User: The target is a Kazal-like domain-containing protein from Sophophora, and the binder is an antibody Fv, numbered sequentially along each chain.

Target sequence: MHMLLNVLLVSLVLGQVSARCPERCPDTEEVVWARSPFCNAYRNKCYFDKAKCQNPELTITSKFECQKYCATSCGAVYQPTGGIYNGVLKKFSNECEKLAHSCITGETFVDI

Starting binder: VH: DVQLQESGPGLVKPSQSLSLTCTVTGYSITSDHNWNWIRQFPGNELEWMGYITYFGNTYYNPSLKSRISITRDTSKNQFFLQLNPVTTEDTATYYCARDGQRENDPGYWGQGTLVTVSA VL: DIKMTQSPSLMSASPGEKVTMTCSASSSVAFLYWYQQKPRSSPKPWIYLASKLASGVPARFSGSGSGTSYSLTISSMEAEDAATYYCQQDSSGAKTFGAGTKLEIK

Advisor: All structures and binding effects here are predictions from computer-generated interfaces, not measurements.

User: Heavy-chain Asp32 forms a salt bridge with target Lys90, and heavy-chain Tyr54 hydrogen-bonds to target His101. Is mutating aspartate 32 to glutamine and tyrosine 54 to threonine harmful or helpful to the complex?

Advisor: Harmful, by prediction, and the design has no reliable pose. Glutamine lacks the charge for a salt bridge and threonine is probably too short to reach the histidine, so either could be responsible.

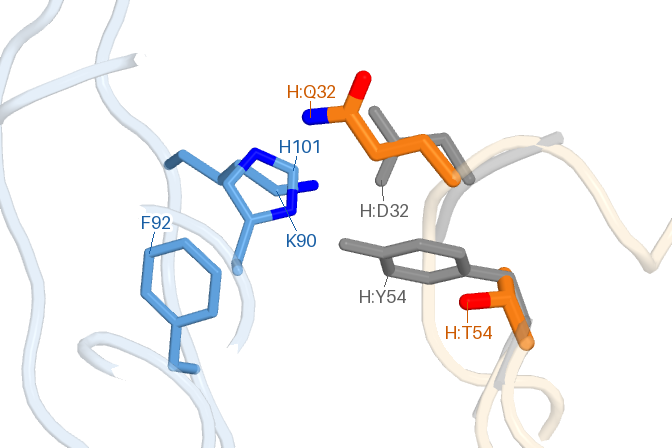
Heavy-chain aspartate 32 to glutamine and tyrosine 54 to threonine are overlaid on the parent's pose near target Lys90 and His101, with old side chains gray, new ones orange and target residues blue. These views use one predicted model apiece and draw its polar contacts as dashes; only those that persist from model to model count as bonds in the text.

User: Heavy-chain Asn57 hydrogen-bonds to target Glu97. Light-chain Asp90 hydrogen-bonds to target Tyr78 and pairs with target Lys91. Would a design with asparagine 57 to lysine and aspartate 90 to valine outcompete the parent?

Advisor: No, it is predicted to lose, and its placement is uncertain. Lysine might suit a glutamate, but valine can make neither of the aspartate's polar bonds, which may outweigh any gain.

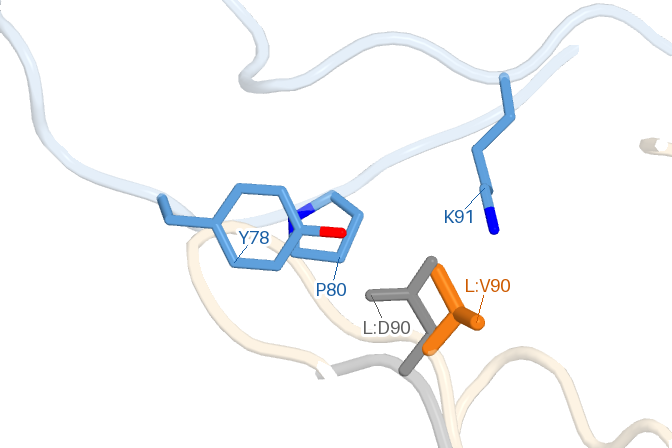
Light-chain aspartate 90 to valine is overlaid on the parent's pose beside target Tyr78, Pro80 and Lys91.

User: Heavy-chain Gln101 rests against target Lys91. Light-chain Phe31 lies on target Pro80, Lys91 and Ile112, and light-chain Lys95 on target Tyr78, near the like-charged Lys91. Is binding lower or higher after glutamine 101 to phenylalanine, phenylalanine 31 to tyrosine and lysine 95 to methionine?

Advisor: Lower, in the prediction. No dependable pose emerges to explain it, though a rigid ring at heavy-chain 101 might crowd target Lys91.

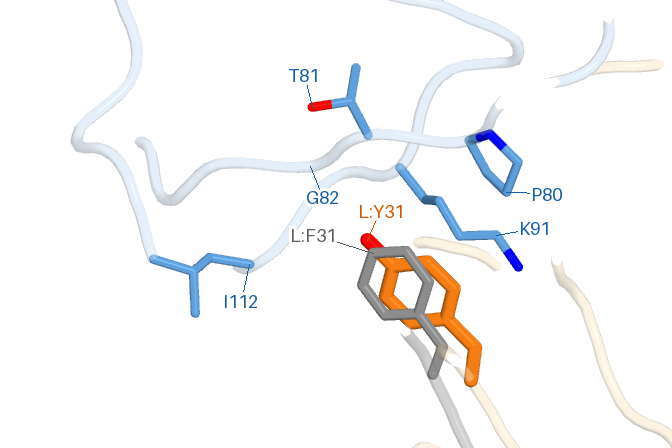
Light-chain phenylalanine 31 to tyrosine appears with target Pro80, Gly82, Lys91 and Ile112.

User: Heavy-chain Tyr59 spans target Ala76, Val77, Tyr78 and Ser93 and hydrogen-bonds to target Asn94 and Glu97. Is tyrosine 59 to histidine tolerated without loss of affinity, together with light-chain aspartate 90 to tyrosine at the salt bridge to target Lys91?

Advisor: No, predicted affinity falls, and the binding arrangement is unclear. Histidine has less reach than tyrosine and the aspartate's charge is gone, so both sites plausibly suffer.

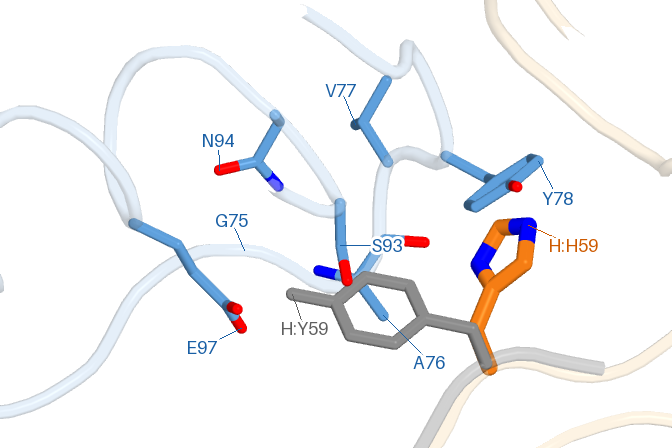
Heavy-chain tyrosine 59 to histidine is overlaid on the parent's pose among target Tyr78, Asn94 and Glu97.

User: Heavy-chain Thr53 grazes target Ser93 and Glu97, while heavy-chain Gln101 and light-chain Phe31 both touch target Lys91. Is the effect of threonine 53 to serine, glutamine 101 to phenylalanine and phenylalanine 31 to tyrosine positive, negative or null?

Advisor: Negative for computed affinity, without a trustworthy pose. The two aromatic mutations have now lost together twice, which casts suspicion on the pair without separating them.

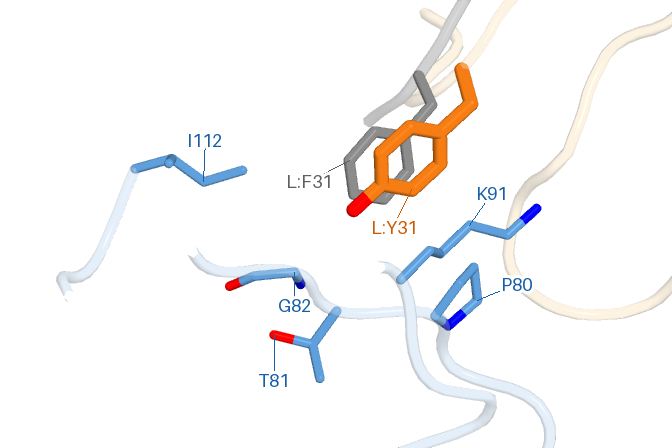
Light-chain phenylalanine 31 to tyrosine is drawn near target Pro80, Thr81 and Lys91.

User: Light-chain Asp90 bonds to target Tyr78 and Lys91, and light-chain Ser92 touches target Gln79. Do aspartate 90 to serine and serine 92 to lysine harm or help?

Advisor: They are predicted to harm, leaving the pose unresolved. The loop becomes more positive near a target lysine, a likely penalty. Every design replacing Asp90 so far has lost, though each carries another mutation.

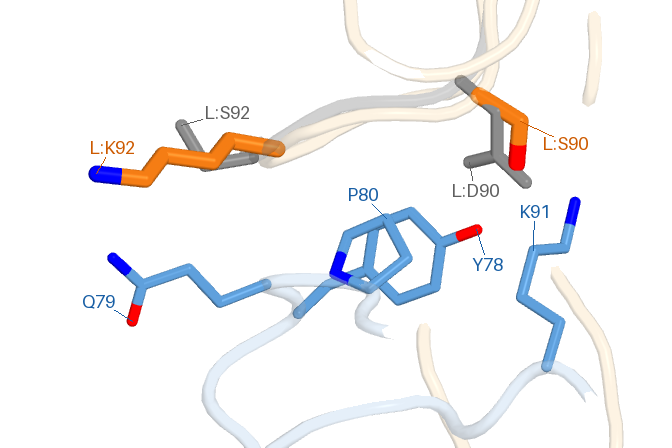
Light-chain aspartate 90 to serine and serine 92 to lysine are overlaid on the parent's pose by target Tyr78, Gln79 and Lys91.

User: Heavy-chain Gly100 and light-chain Ala30 make no lasting target contact, and heavy-chain Gln101 leans on target Lys91. Would glycine 100 to phenylalanine, glutamine 101 to leucine and alanine 30 to lysine outcompete the parent?

Advisor: Yes, the predictions say so, and this design becomes the parent. Heavy-chain Leu101 still touches target Lys91, perhaps suiting its hydrocarbon stem, and light-chain Lys30 hydrogen-bonds to the backbone of target Pro80. Heavy-chain Phe100 stays off the target, while heavy-chain Phe55 shifts from target His101 to Glu97. No single mutation can take the credit.

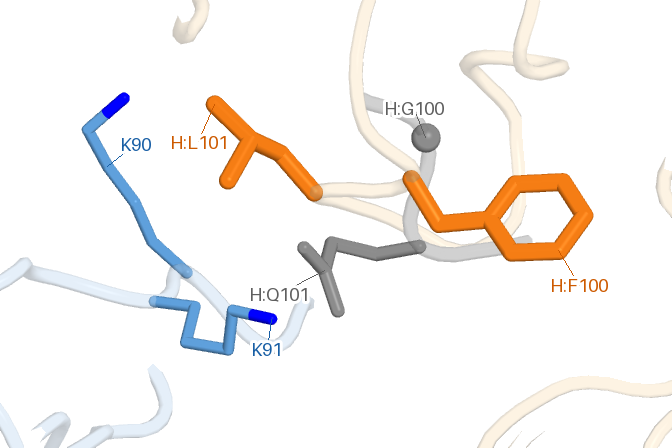
Heavy-chain glutamine 101 to leucine and glycine 100 to phenylalanine appear near target Lys90 and Lys91, with the old binder overlaid on the new pose.

User: Light-chain Phe31 now covers target Pro80, Thr81, Lys91 and Ile112, and light-chain Lys95 touches target Tyr78. Is binding lower or higher after phenylalanine 31 to tyrosine and lysine 95 to methionine?

Advisor: Modelled binding is lower. Light-chain Tyr31 gains a hydrogen bond to the backbone of target Gly82 but leaves Thr81 and Ile112, and light-chain Met95 only brushes target Tyr78. The lost packing may cost more than the bond returns.

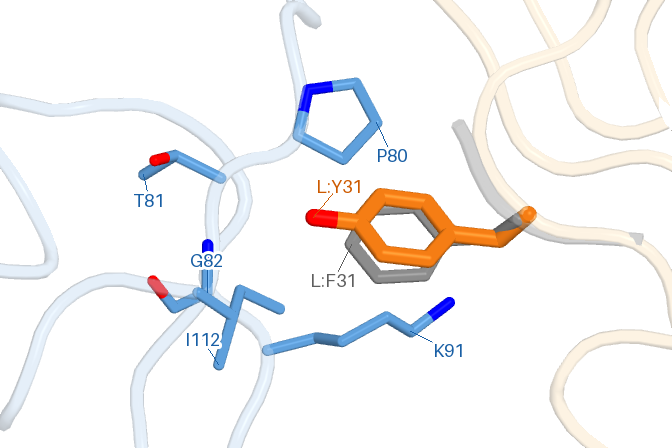
Light-chain phenylalanine 31 to tyrosine is shown with target Thr81, Gly82 and Ile112.

User: Heavy-chain Phe55 sits against target Glu97. Is phenylalanine 55 to leucine tolerated, alongside light-chain phenylalanine 31 to tyrosine on that same patch around target Pro80?

Advisor: Yes, and predicted affinity improves greatly, making this the parent. Heavy-chain Leu55 nestles against target Thr72 and Ile104, and heavy-chain Asn57 gains hydrogen bonds to the backbone of target Thr72 and Cys74. Light-chain Tyr31 retains target Pro80 and Lys91. The smaller leucine may let its loop settle closer, though it is never tried alone.

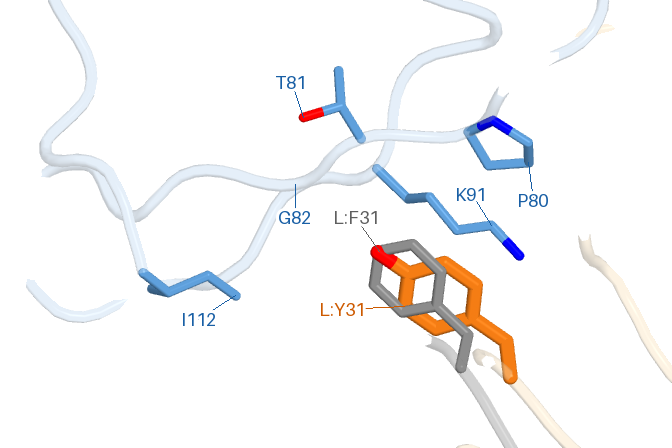
Light-chain phenylalanine 31 to tyrosine is seen beside target Pro80, Gly82 and Lys91.

User: Light-chain Ser92 skims target Tyr78 and Pro80, and light-chain Gly93 shares a backbone hydrogen bond with that Tyr78. Is the effect of serine 92 to tyrosine and glycine 93 to arginine positive, negative or null?

Advisor: Strongly negative in the prediction, with no convincing pose. Backbone pairing needs a close approach, which bulky side chains probably obstruct.

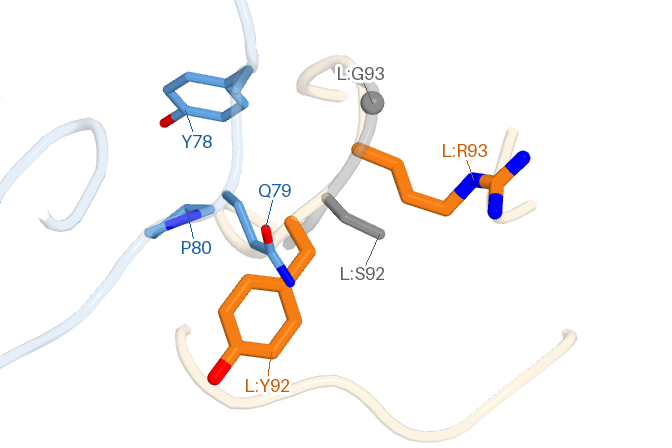
Light-chain serine 92 to tyrosine and glycine 93 to arginine are overlaid on the parent's pose at target Tyr78, Gln79 and Pro80.

User: Light-chain Leu32 has no regular target contact. Light-chain Lys95 now hydrogen-bonds to target Tyr78 and remains near target Lys91. Are leucine 32 to phenylalanine and lysine 95 to methionine harmful or helpful?

Advisor: Helpful, as modelled, and both carry forward into the parent. Light-chain Phe32 stays clear of the target, light-chain Met95 hardly meets target Tyr78, and heavy-chain Arg102 gains a salt bridge with target Glu107. Relieving charge repulsion may contribute, but methionine also appears in losing designs, so any benefit seems to depend on context.

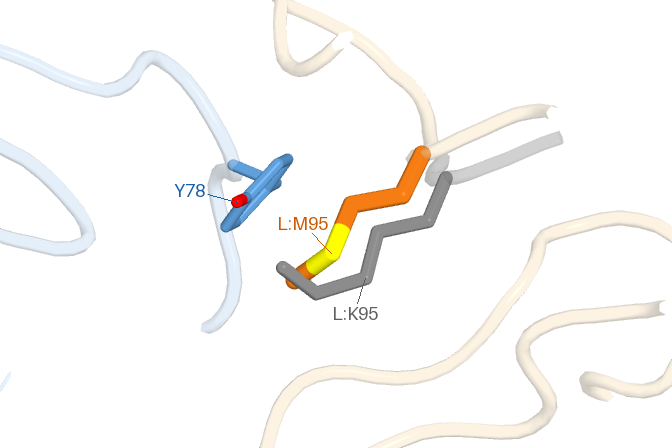
Light-chain lysine 95 to methionine is shown next to target Tyr78.

User: Heavy-chain Asn34 just reaches target Ser93. Heavy-chain Tyr59 hydrogen-bonds to target Asn94, Glu97 and now the Gly75 backbone. Would asparagine 34 to leucine with tyrosine 59 to phenylalanine outcompete the parent?

Advisor: No, it is expected to lose badly. Heavy-chain Phe59 keeps much of the packing but loses those hydrogen bonds and target Tyr78. Heavy-chain Leu34 makes no stable contact, and heavy-chain Leu55 and Asn57 let go of target Thr72. The missing hydroxyl is the likeliest cause, though not an isolated one.

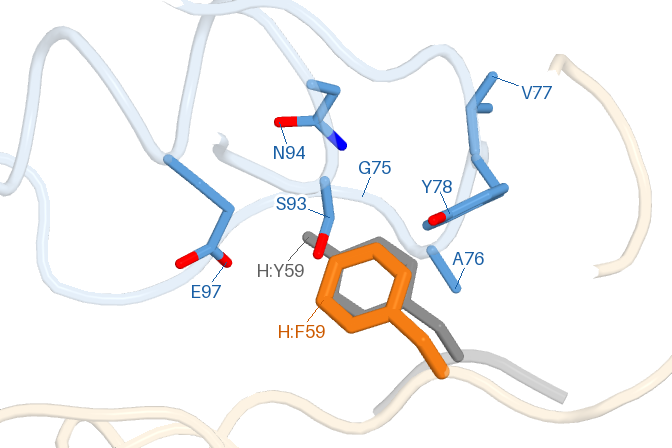
Heavy-chain tyrosine 59 to phenylalanine appears among target Gly75, Tyr78, Asn94 and Glu97.

User: Heavy-chain Leu101 and light-chain Gly93 pair backbone to backbone with target Lys91 and Tyr78, respectively. Is binding lower or higher after leucine 101 to isoleucine and glycine 93 to leucine, plus heavy-chain tyrosine 59 to alanine beside target Glu97?

Advisor: Far lower by prediction, with no settled pose. Alanine removes both ring and hydroxyl, and the other mutations could disturb the backbone pairings, so blame cannot be divided.

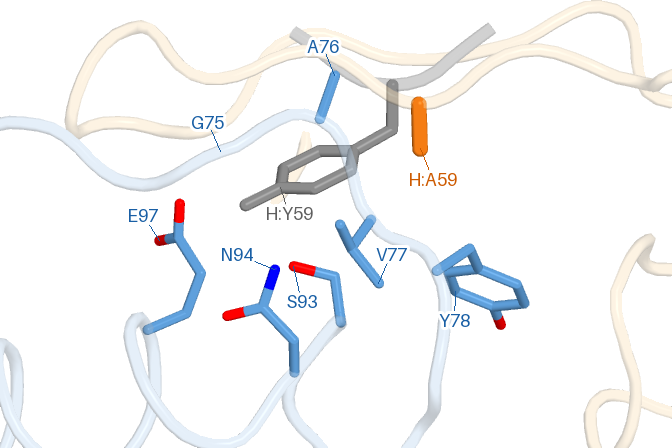
Heavy-chain tyrosine 59 to alanine is drawn with target Ala76, Tyr78, Asn94 and Glu97.

User: Heavy-chain Asn34 lightly touches target Ser93, and light-chain Leu49 rests on target Leu89. Are asparagine 34 to glutamine and leucine 49 to isoleucine tolerated?

Advisor: Yes, with predicted affinity essentially unchanged, so the parent stays. Heavy-chain Gln34 only grazes target Lys91, Phe92 and Ser93, and light-chain Ile49 keeps target Leu89. Both preserve their chemical character, which probably explains the tie.

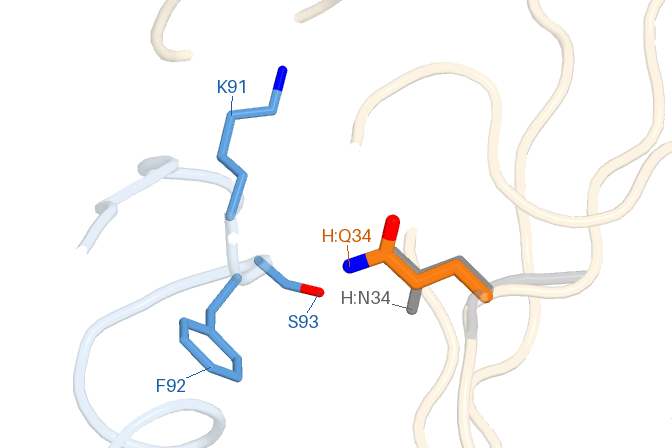
Heavy-chain asparagine 34 to glutamine is shown by target Lys91, Phe92 and Ser93.

User: Heavy-chain Tyr59 bonds to target Gly75, Asn94 and Glu97. Light-chain Tyr31 lies on target Pro80 and Lys91 and now bonds to the Gly82 backbone. Is the effect of tyrosine 59 to tryptophan and tyrosine 31 to lysine positive, negative or null?

Advisor: Computed to be very negative, and the pose is indeterminate. Tryptophan is bulkier and lacks the hydroxyl, while lysine puts a positive charge beside target Lys91. Either could upset the fit.

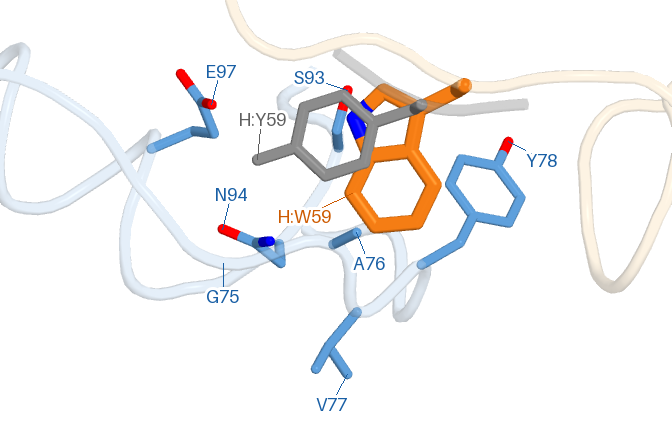
Heavy-chain tyrosine 59 to tryptophan appears with target Gly75, Tyr78, Asn94 and Glu97.

User: Heavy-chain Tyr51 touches target Tyr78 and hydrogen-bonds to target Ser93, heavy-chain Leu55 meets target Thr72 and Ile104, and light-chain Tyr31 covers target Pro80 and Lys91. Are tyrosine 51 to methionine, leucine 55 to phenylalanine and tyrosine 31 to asparagine harmful or helpful?

Advisor: Very harmful, the predictions suggest. Heavy-chain Met51 loses target Ser93, and light-chain Asn31 scarcely reaches target Lys91. Heavy-chain Phe55 spreads over target Thr72 to Cys74, Glu97 and Ala100 but leaves Ile104. Heavy-chain Thr53 and Tyr54 gain bonds to target Glu97, while heavy-chain Asn57 and Tyr59 lose theirs to the backbone of target Thr72 and Gly75. The gains apparently cannot offset the losses.

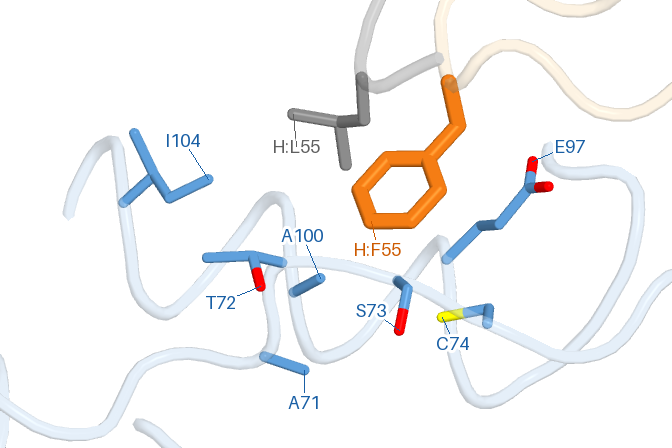
Heavy-chain leucine 55 to phenylalanine is shown among target Thr72, Cys74, Glu97 and Ile104.

User: Which design is best overall?

Advisor: The current parent, which has a confidently modelled interface and is predicted to bind far better than the start. It carries heavy-chain Leu55, Phe100 and Leu101 and light-chain Lys30, Tyr31, Phe32 and Met95.

Final binder: VH: DVQLQESGPGLVKPSQSLSLTCTVTGYSITSDHNWNWIRQFPGNELEWMGYITYLGNTYYNPSLKSRISITRDTSKNQFFLQLNPVTTEDTATYYCARDFLRENDPGYWGQGTLVTVSA VL: DIKMTQSPSLMSASPGEKVTMTCSASSSVKYFYWYQQKPRSSPKPWIYLASKLASGVPARFSGSGSGTSYSLTISSMEAEDAATYYCQQDSSGAMTFGAGTKLEIK

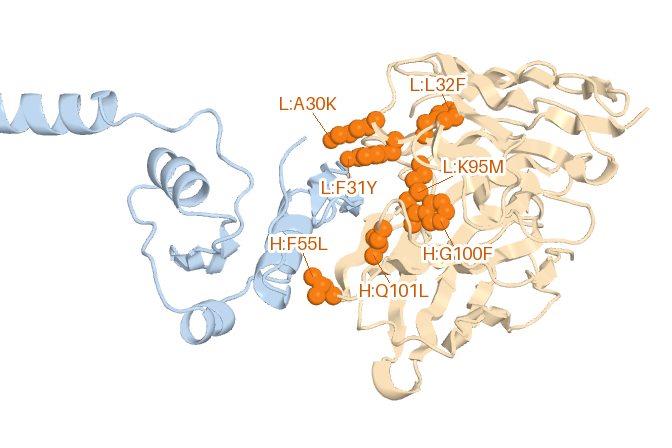
The whole final complex shows the target in pale blue, the binder in pale orange and side chains that differ from the start as orange spheres.

User: What does this target want from a binder?

Advisor: Mutations always come in groups here, so preferences at single positions are inferences. The predictions favor tyrosine at heavy-chain 59, its ring along target Ala76 to Tyr78 and its hydroxyl available for hydrogen bonds. Nearby, they favor Tyr51 for target Ser93, a compact hydrophobic Leu55 for target Thr72 and Ile104, and a polar Asn57 for the target backbone.

The target's lysines appear to want acidic partners: heavy-chain Asp32 for Lys90 and light-chain Asp90 for Lys91. The best design also flanks target Lys91 with heavy-chain Leu101 and light-chain Tyr31, and keeps light-chain 92 and 93 small beside target Tyr78. The predictions argue against removing those acids, adding positive charge beside target Lys91, crowding the backbone pairing at light-chain Gly93, or replacing heavy-chain Tyr59.